# Mutations in a minibinder against ubiquitin-conjugating enzyme E2 variant 3

Target sequence: MEFDCEGLRRLLGKYKFRDLTVEELRNVNVFFPHFKYSMDTYVFKDSSQKDLLNFTGTIPVMYQGNTYNIPIRFWILDSHPFAPPICFLKPTANMGILVGKHVDAQGRIYLPYLQNWSHPKSVIVGLIKEMIAKFQEELPMYSLSSSDEARQVDLLAYIAKITEGVSDTNSKSWANHENKTVNKITVVGGGELGIACTLAISAKVESRSVTQAGV

Starting binder sequence: DEVLLSEEELKETEAILAEREADRAEYERENPSNSEESRIMKAIPRRALEIFKAHLKRNRARRAQ

Predicted starting complex, target first:
């Protein structure tokens, strides 16, 4: 598929270095030709808003002999390439977030590559490759159909039943309908598994129960 | 109709350019593989710096008008 550089350039509008942004997305398209981009309103923690380029697609993560197509959304700041992308998991209805070293309860992704971002050593294609590598060590999502997760599925079904009807803060943005069902699903992280998992789930859904019947 | 940078922004960005060229050169020294993927990955920063240089040159020309 030919990449529409001129259309993207026009879409970027007031981006200070939009030719660099276009080049980076062209490079992403060479390696991952199925990502789709648009301009959408991003709401920051302080409630300020900007219209930012974002792109969505899946990345292939091999874990224990299976390939998982992990849905990701990247938000590109208007100061790109001197600011890193803001990256989120974008789970579908039959997927849940596994909170861990690199992913929080809202699905935001944290990587040393993002914290140490320095263009041109740091580029979006390089970021995606690093993200794949980290997720191959620690999977960021789970599917309800995995046989290796049968015990987890039973636990998650119990937690979902207890948390049924909870209004989720993840439904606050224009992306409400994209996230609201999958954010009710429990994740298992590293470190002190029982305590950390319980606290993360409780903080995320306010009335959710976790891992053990008493949560 | 590229965004016109302020004189201050231009000076800051031009001062960074030489540093970023050194970073690119260091990256290439640290990644000596000649695989096709490695060659493509090394070409990305080089192309980005060409675009960056061209952008600054055009911006300077517009400000001189």

The target is isoform 5 of ubiquitin-conjugating enzyme E2 variant 3, from jawed vertebrates. Its site combines helical residues, including Arg18, Asp19, Leu20, Glu23, Asn27, Phe31 and Lys129, with loops bearing Lys14 to Phe17, Phe82, Ser118 to Lys121, and Val123. The 65-residue binder meets this surface with an N-terminal loop and two helices.

All structures and outcomes here are predictions, and none rests on a binding measurement. Every mutation is in the binder, and each mutant is built on and compared with the running best, initially the starting design.

## 1. p.Asp1Ser and p.Ala18Val

Together, p.Asp1Ser and p.Ala18Val likely give a poorer binder than the running best. Binder Asp1, at the tip of the N-terminal loop, forms a salt bridge and a backbone hydrogen bond with target Arg18, while binder Ala18 in helix 1 has no stable target contact. The mutant cannot be placed reliably, so its contacts are unknown. Losing the charge pair is a plausible cause, but the two mutations are not separated.

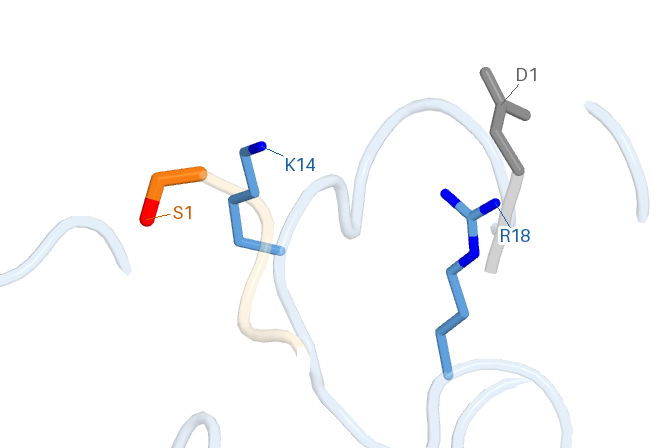
Close-up of p.Asp1Ser near target Lys14 and Arg18, with the mutant laid onto the earlier pose, the old side chain gray, the new one orange and target residues blue. Here and below, any dashes link polar atoms that lie close in one sampled model; some don't hold up in repeat predictions, and the text doesn't count them.

## 2. p.Glu37Asp

After p.Glu37Asp, the binder is predicted to lose affinity relative to the running best. Glu37 in binder helix 2 forms a salt bridge with target Lys129, and the mutant has no dependable binding geometry. Aspartate keeps the charge but is one methylene shorter, which suggests that reach matters here.

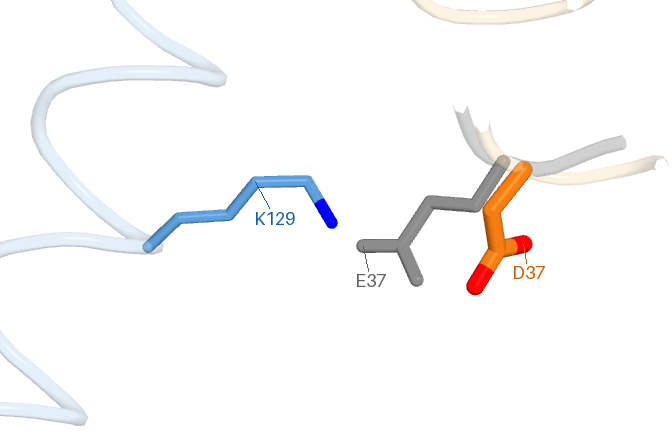
Close-up of p.Glu37Asp with target Lys129.

## 3. p.Ala48Ser

For p.Ala48Ser, the computed call is far better. Ala48 in binder helix 2 only grazes target Leu20 and His119, whereas Ser48 forms a hydrogen bond with His119. The hydroxyl probably gives the histidine a polar partner while adding little bulk. The improvement comes even though binder Phe52 loses its contact with target Phe17. This mutant becomes the running best.

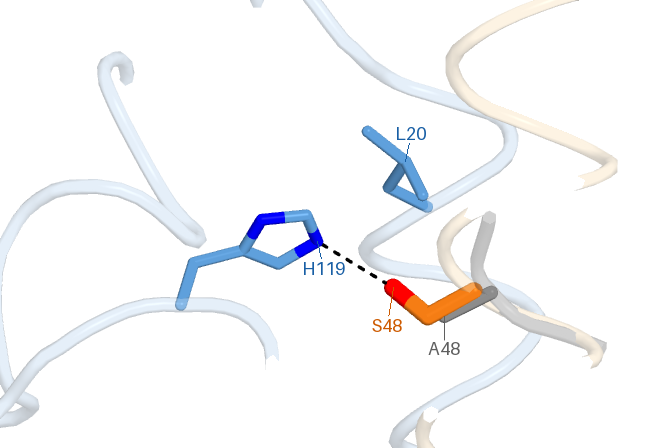
Close-up of p.Ala48Ser with target Leu20 and His119.

## 4. p.Lys53Arg

With p.Lys53Arg, the design is expected to bind more poorly than the running best. Neither residue at this helix 2 position has a persistent target contact, and both are positively charged. Elsewhere, binder Phe52 regains target Phe17, while binder Met41 loses target Val125 and Lys129. No direct contact explains the result.

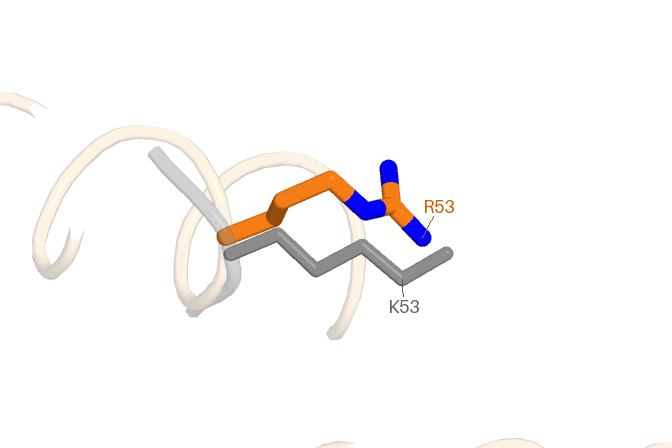
Close-up of p.Lys53Arg, with no target residue near enough to be drawn.

## 5. p.Glu9Lys

After p.Glu9Lys, modelled affinity falls below that of the running best. Glu9 in binder helix 1 forms a salt bridge with target Lys16, whereas Lys9 finds no lasting partner. The binder's loop also loses contacts: Val3 with target Lys14 and Lys16, and Leu5 with Lys16. A positive charge beside these target lysines may push this end of the binder away.

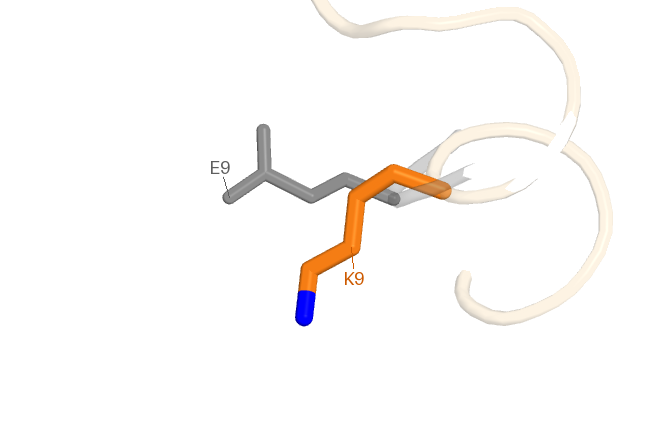
Close-up of p.Glu9Lys, with the old binder laid onto the new pose and no target residue near enough to be drawn.

## 6. p.Arg20His

For p.Arg20His, the predicted call is worse. Arg20 in binder helix 1 lies against target Pro120 and forms hydrogen bonds with Ser118 and the His119 backbone. His20 keeps the backbone bond, adds another to His119 and rests against Phe82, His119 and Pro120, but gives up Ser118. Binder Phe52 regains target Phe17, and binder Met41 loses target Val125. Despite the new contacts, the long, charged arginine appears to suit this target loop better.

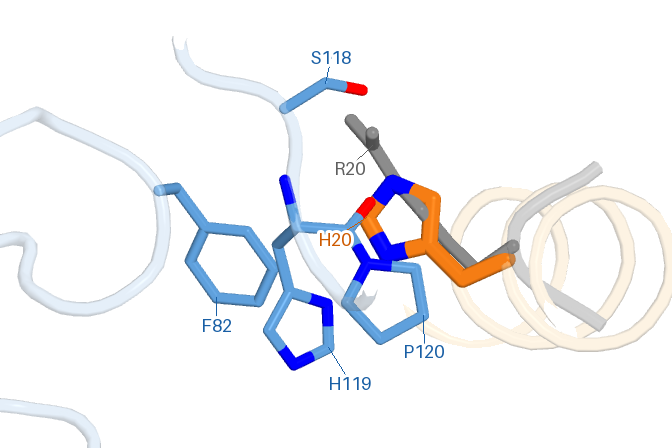
Close-up of p.Arg20His with target Phe82, Ser118, His119 and Pro120.

## 7. p.Glu37Arg

With p.Glu37Arg, the design is predicted to be a far poorer binder than the running best. The mutation replaces the acidic partner of target Lys129 with a positive side chain, and no trustworthy bound arrangement emerges. Exchanging attraction for repulsion would account for a larger penalty than shortening the acid incurs.

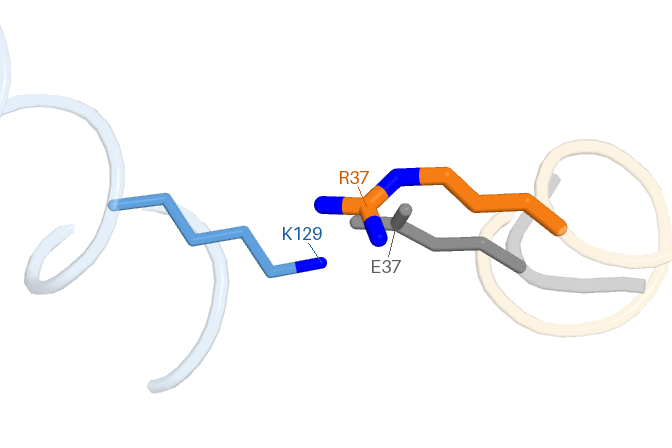
Close-up of p.Glu37Arg with target Lys129.

## 8. p.Glu9Leu and p.Ile51Tyr

After p.Glu9Leu and p.Ile51Tyr, the binder is expected to show a large loss in affinity. In the running best, binder Glu9 pairs with target Lys16, and Ile51 in helix 2 sits against target Asp19, Leu20 and Glu23. The mutant's placement is too uncertain to assign contacts. Leucine cannot form the salt bridge, and tyrosine may crowd the target helix, so either or both could be responsible.

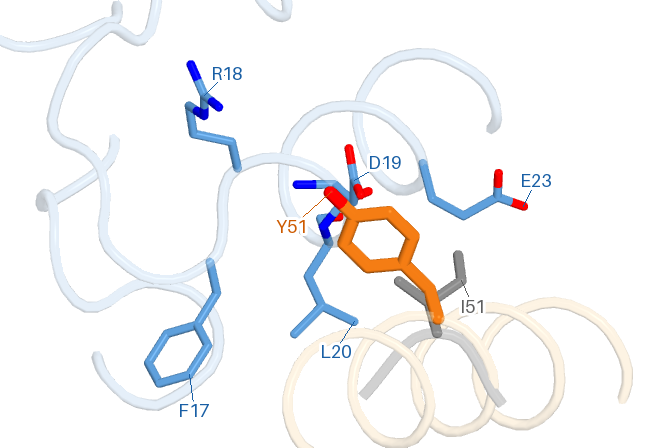
Close-up of p.Ile51Tyr, with the mutant laid onto the earlier pose beside target Phe17, Arg18, Asp19, Leu20 and Glu23.

## 9. p.Asp1Val

For p.Asp1Val, the computed call is worse. Binder Asp1 makes a backbone hydrogen bond with target Arg18 in the running best, while Val1 merely brushes that residue. An acidic side chain probably holds the binder's terminus near the positive arginine more effectively than a hydrophobic one.

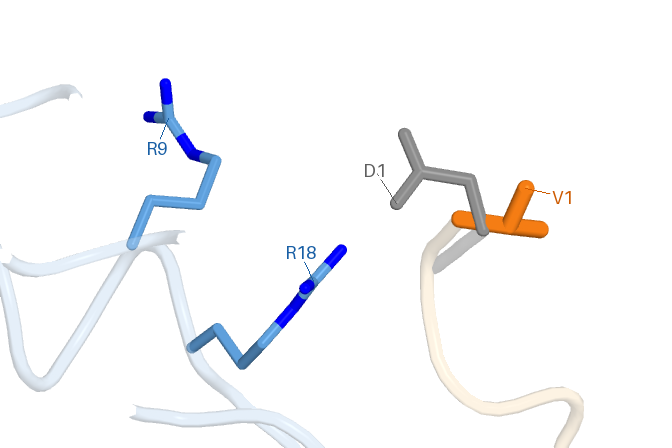
Close-up of p.Asp1Val with target Arg9 and Arg18.

## 10. p.Ile40Val

With p.Ile40Val, the design is predicted to bind better than the running best. Both side chains at this helix 2 position lie against target Phe31. Valine remains branched and hydrophobic but is one carbon smaller, so it may fit the ring more comfortably, although the unchanged contacts do not explain the gain. Val40 is carried forward with Ser48.

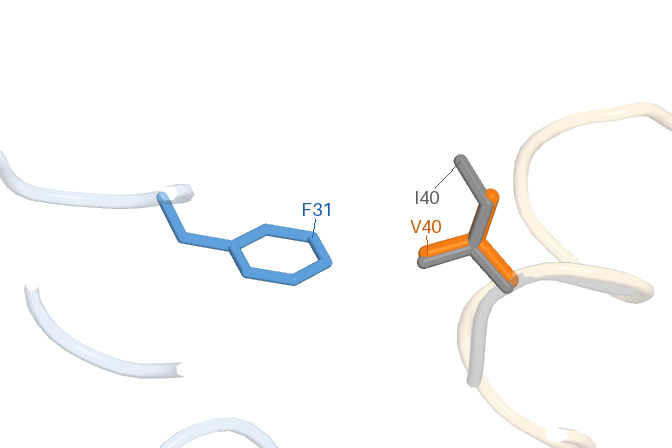
Close-up of p.Ile40Val with target Phe31.

## 11. p.Glu37Val

After p.Glu37Val, predicted affinity drops far below that of the running best. The salt bridge to target Lys129 disappears, and Val37 makes no consistent contact in its place. Binder Met41 also loses target Phe31 and Lys129, and binder Asp23 loses target Lys121. Together with the aspartate and arginine results, this suggests that position 37 needs both the charge and the length of glutamate.

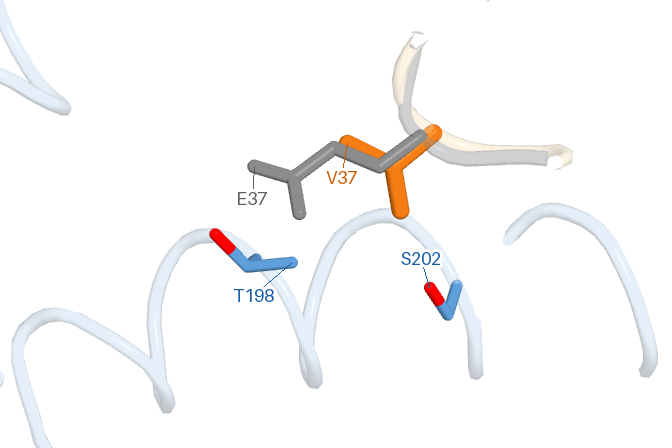
Close-up of p.Glu37Val with target Thr198 and Ser202, the old binder laid onto the new pose.

## 12. p.Pro45Met

For p.Pro45Met, the modelled call is better. Pro45 in binder helix 2 contacts target Pro120, and Met45 extends this packing to Lys121. Binder Thr13 gains contact with target Phe17, while binder Met41 loses target Phe31, Val125 and Lys129. The flexible methionine may cover the target loop more fully, and removing proline may also steady the helix. Met45 joins Val40 and Ser48 in the running best.

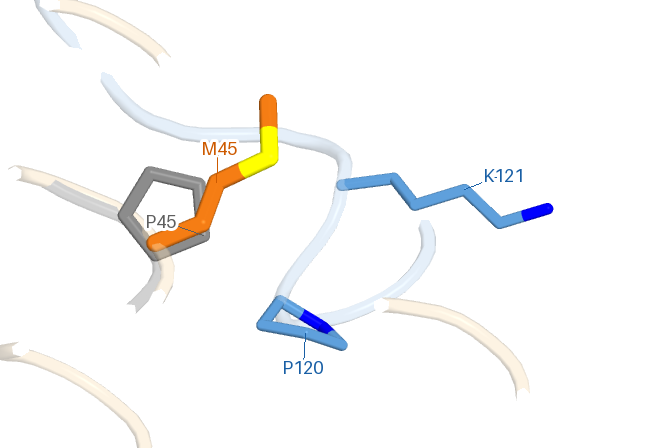
Close-up of p.Pro45Met with target Pro120 and Lys121.

## 13. p.Ile44Met

With p.Ile44Met, the design is expected to be a poorer binder than the running best. Ile44 in binder helix 2 rests against target Asn27 and Val123, and Met44 keeps Asn27 but exchanges Val123 for Val125. Binder Val3, Asp23 and Phe52 lose their contacts with target Lys14, Lys121 and His119, respectively. These scattered losses suggest that replacing a compact, branched side chain with a longer one alters how the binder sits.

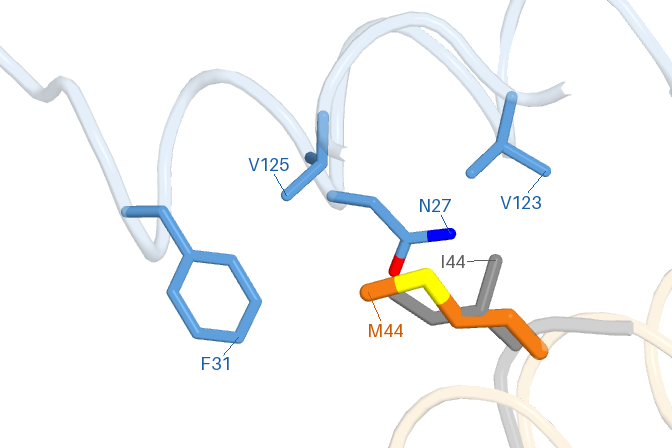
Close-up of p.Ile44Met with target Asn27, Phe31, Val123 and Val125.

## 14. p.Asp1Glu

After p.Asp1Glu, the binder is predicted to show about the same affinity as the running best. Binder Asp1 now has only a glancing contact with target Arg18, and Glu1 touches Arg18 and Gly13 just as lightly. Given the loss with valine, negative charge seems to matter more here than exact length. Asp1 is retained.

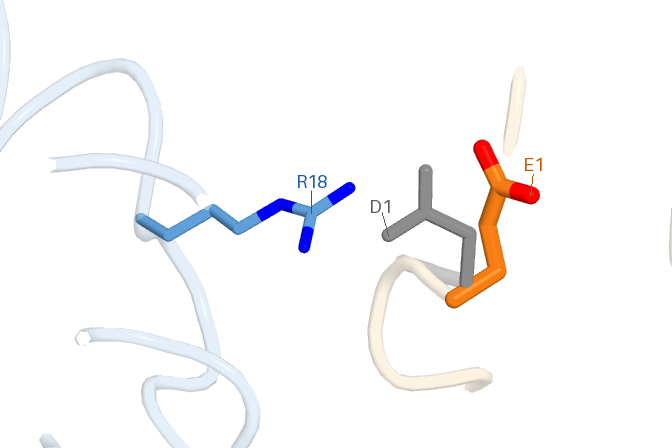
Close-up of p.Asp1Glu with target Arg18, the old binder laid onto the new pose.

## 15. p.Arg20His

For p.Arg20His, now in a binder carrying Val40 and Met45, the computed call is far worse. Binder Arg20 contacts target Phe82 and Pro120 and forms a hydrogen bond with the His119 backbone. His20 lies against His119 and Pro120 but has neither that bond nor the Phe82 contact. Histidine has both in mutant 6, so their absence may explain the heavier penalty in this background.

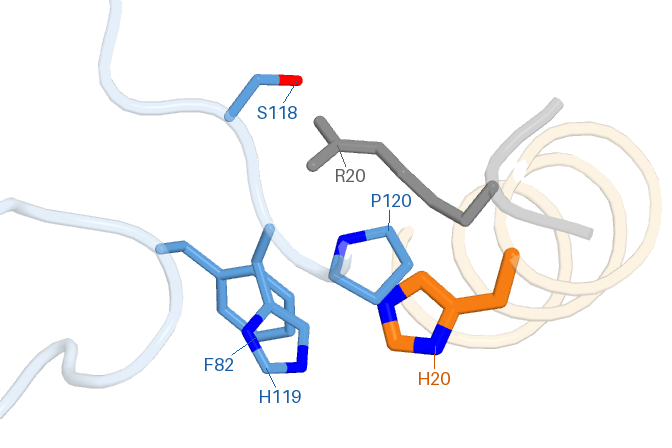
Close-up of p.Arg20His with target Phe82, Ser118, His119 and Pro120.

## 16. p.Leu5Phe and p.His55Gln

Together, p.Leu5Phe and p.His55Gln are predicted to give a better binder than the running best. Leu5 in the binder's loop contacts target Lys16 and Phe17, whereas Phe5 contacts only Phe17. In helix 2, Gln55 preserves both interactions of His55: a hydrogen bond to the target Lys16 backbone and packing against Phe17.

Binder Met41 gains target Val123, but binder Val3 and Asp23 lose target Lys16 and Lys121, respectively, and the salt bridge from binder Glu9 to Lys16 disappears. Aromatic packing by Phe5 or a better fit of Gln55 may outweigh these losses, but neither mutation is tested alone. Both are carried forward.

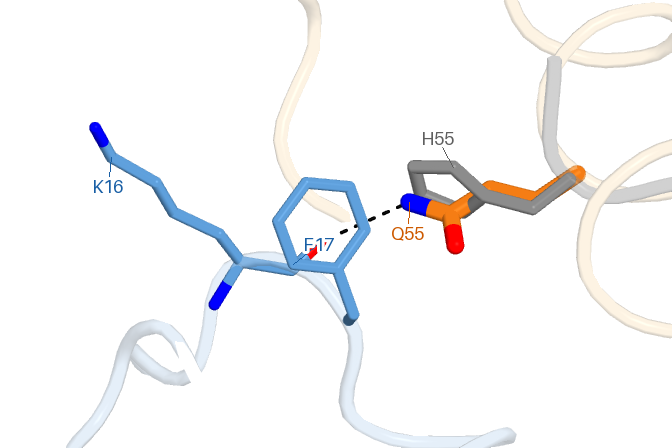
Close-up of p.His55Gln with target Lys16 and Phe17.

## The resulting design

Mutant 16 is the best design overall. It carries p.Leu5Phe, p.Ile40Val, p.Pro45Met, p.Ala48Ser and p.His55Gln, is predicted to bind far better than the starting design, and has a confidently modelled interface.

Final binder sequence: DEVLFSEEELKETEAILAEREADRAEYERENPSNSEESRVMKAIMRRSLEIFKAQLKRNRARRAQ

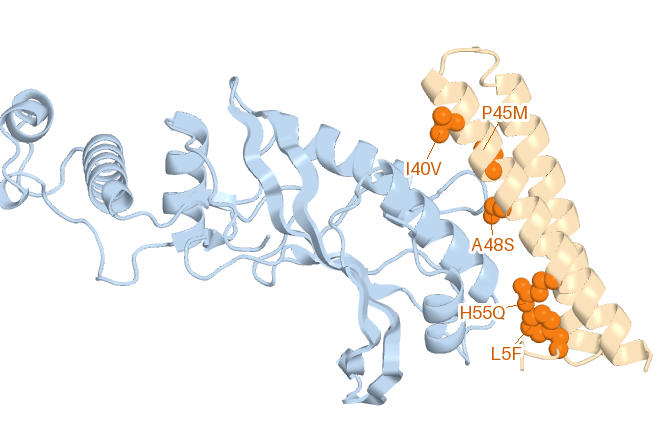
The whole final complex, with the target pale blue, the binder pale orange and side chains that differ from the start as orange spheres.

## What the target wants from a binder

The predictions favor closely sized hydrophobic side chains along binder helix 2. Valine is preferred to isoleucine at position 40, against target Phe31, and isoleucine to methionine at 44, against Asn27 and Val123. Binder Ile51 and Phe52 cover the patch around target Leu20, while binder Phe5, Thr13, Phe52 and Gln55 surround target Phe17. Phe5 and Gln55 are supported only as a pair.

At the target loop from His119 to Lys121, the predictions favor serine as a small hydrogen-bonding residue at binder position 48, which gives the largest single gain. They also favor methionine over proline at 45 and arginine over histidine at 20.

Among charged positions, glutamate at binder position 37, opposite target Lys129, is the clearest preference. Either acid serves at position 1 near target Arg18. Binder Arg58 pairs with target Asp19, although no mutant tests it. The salt bridge from binder Glu9 appears dispensable in the final design, but lysine there is disfavored. The predictions also argue against shortening, neutralizing or reversing the acid at 37, valine at 1, arginine at 53, and the combination of leucine at 9 with tyrosine at 51.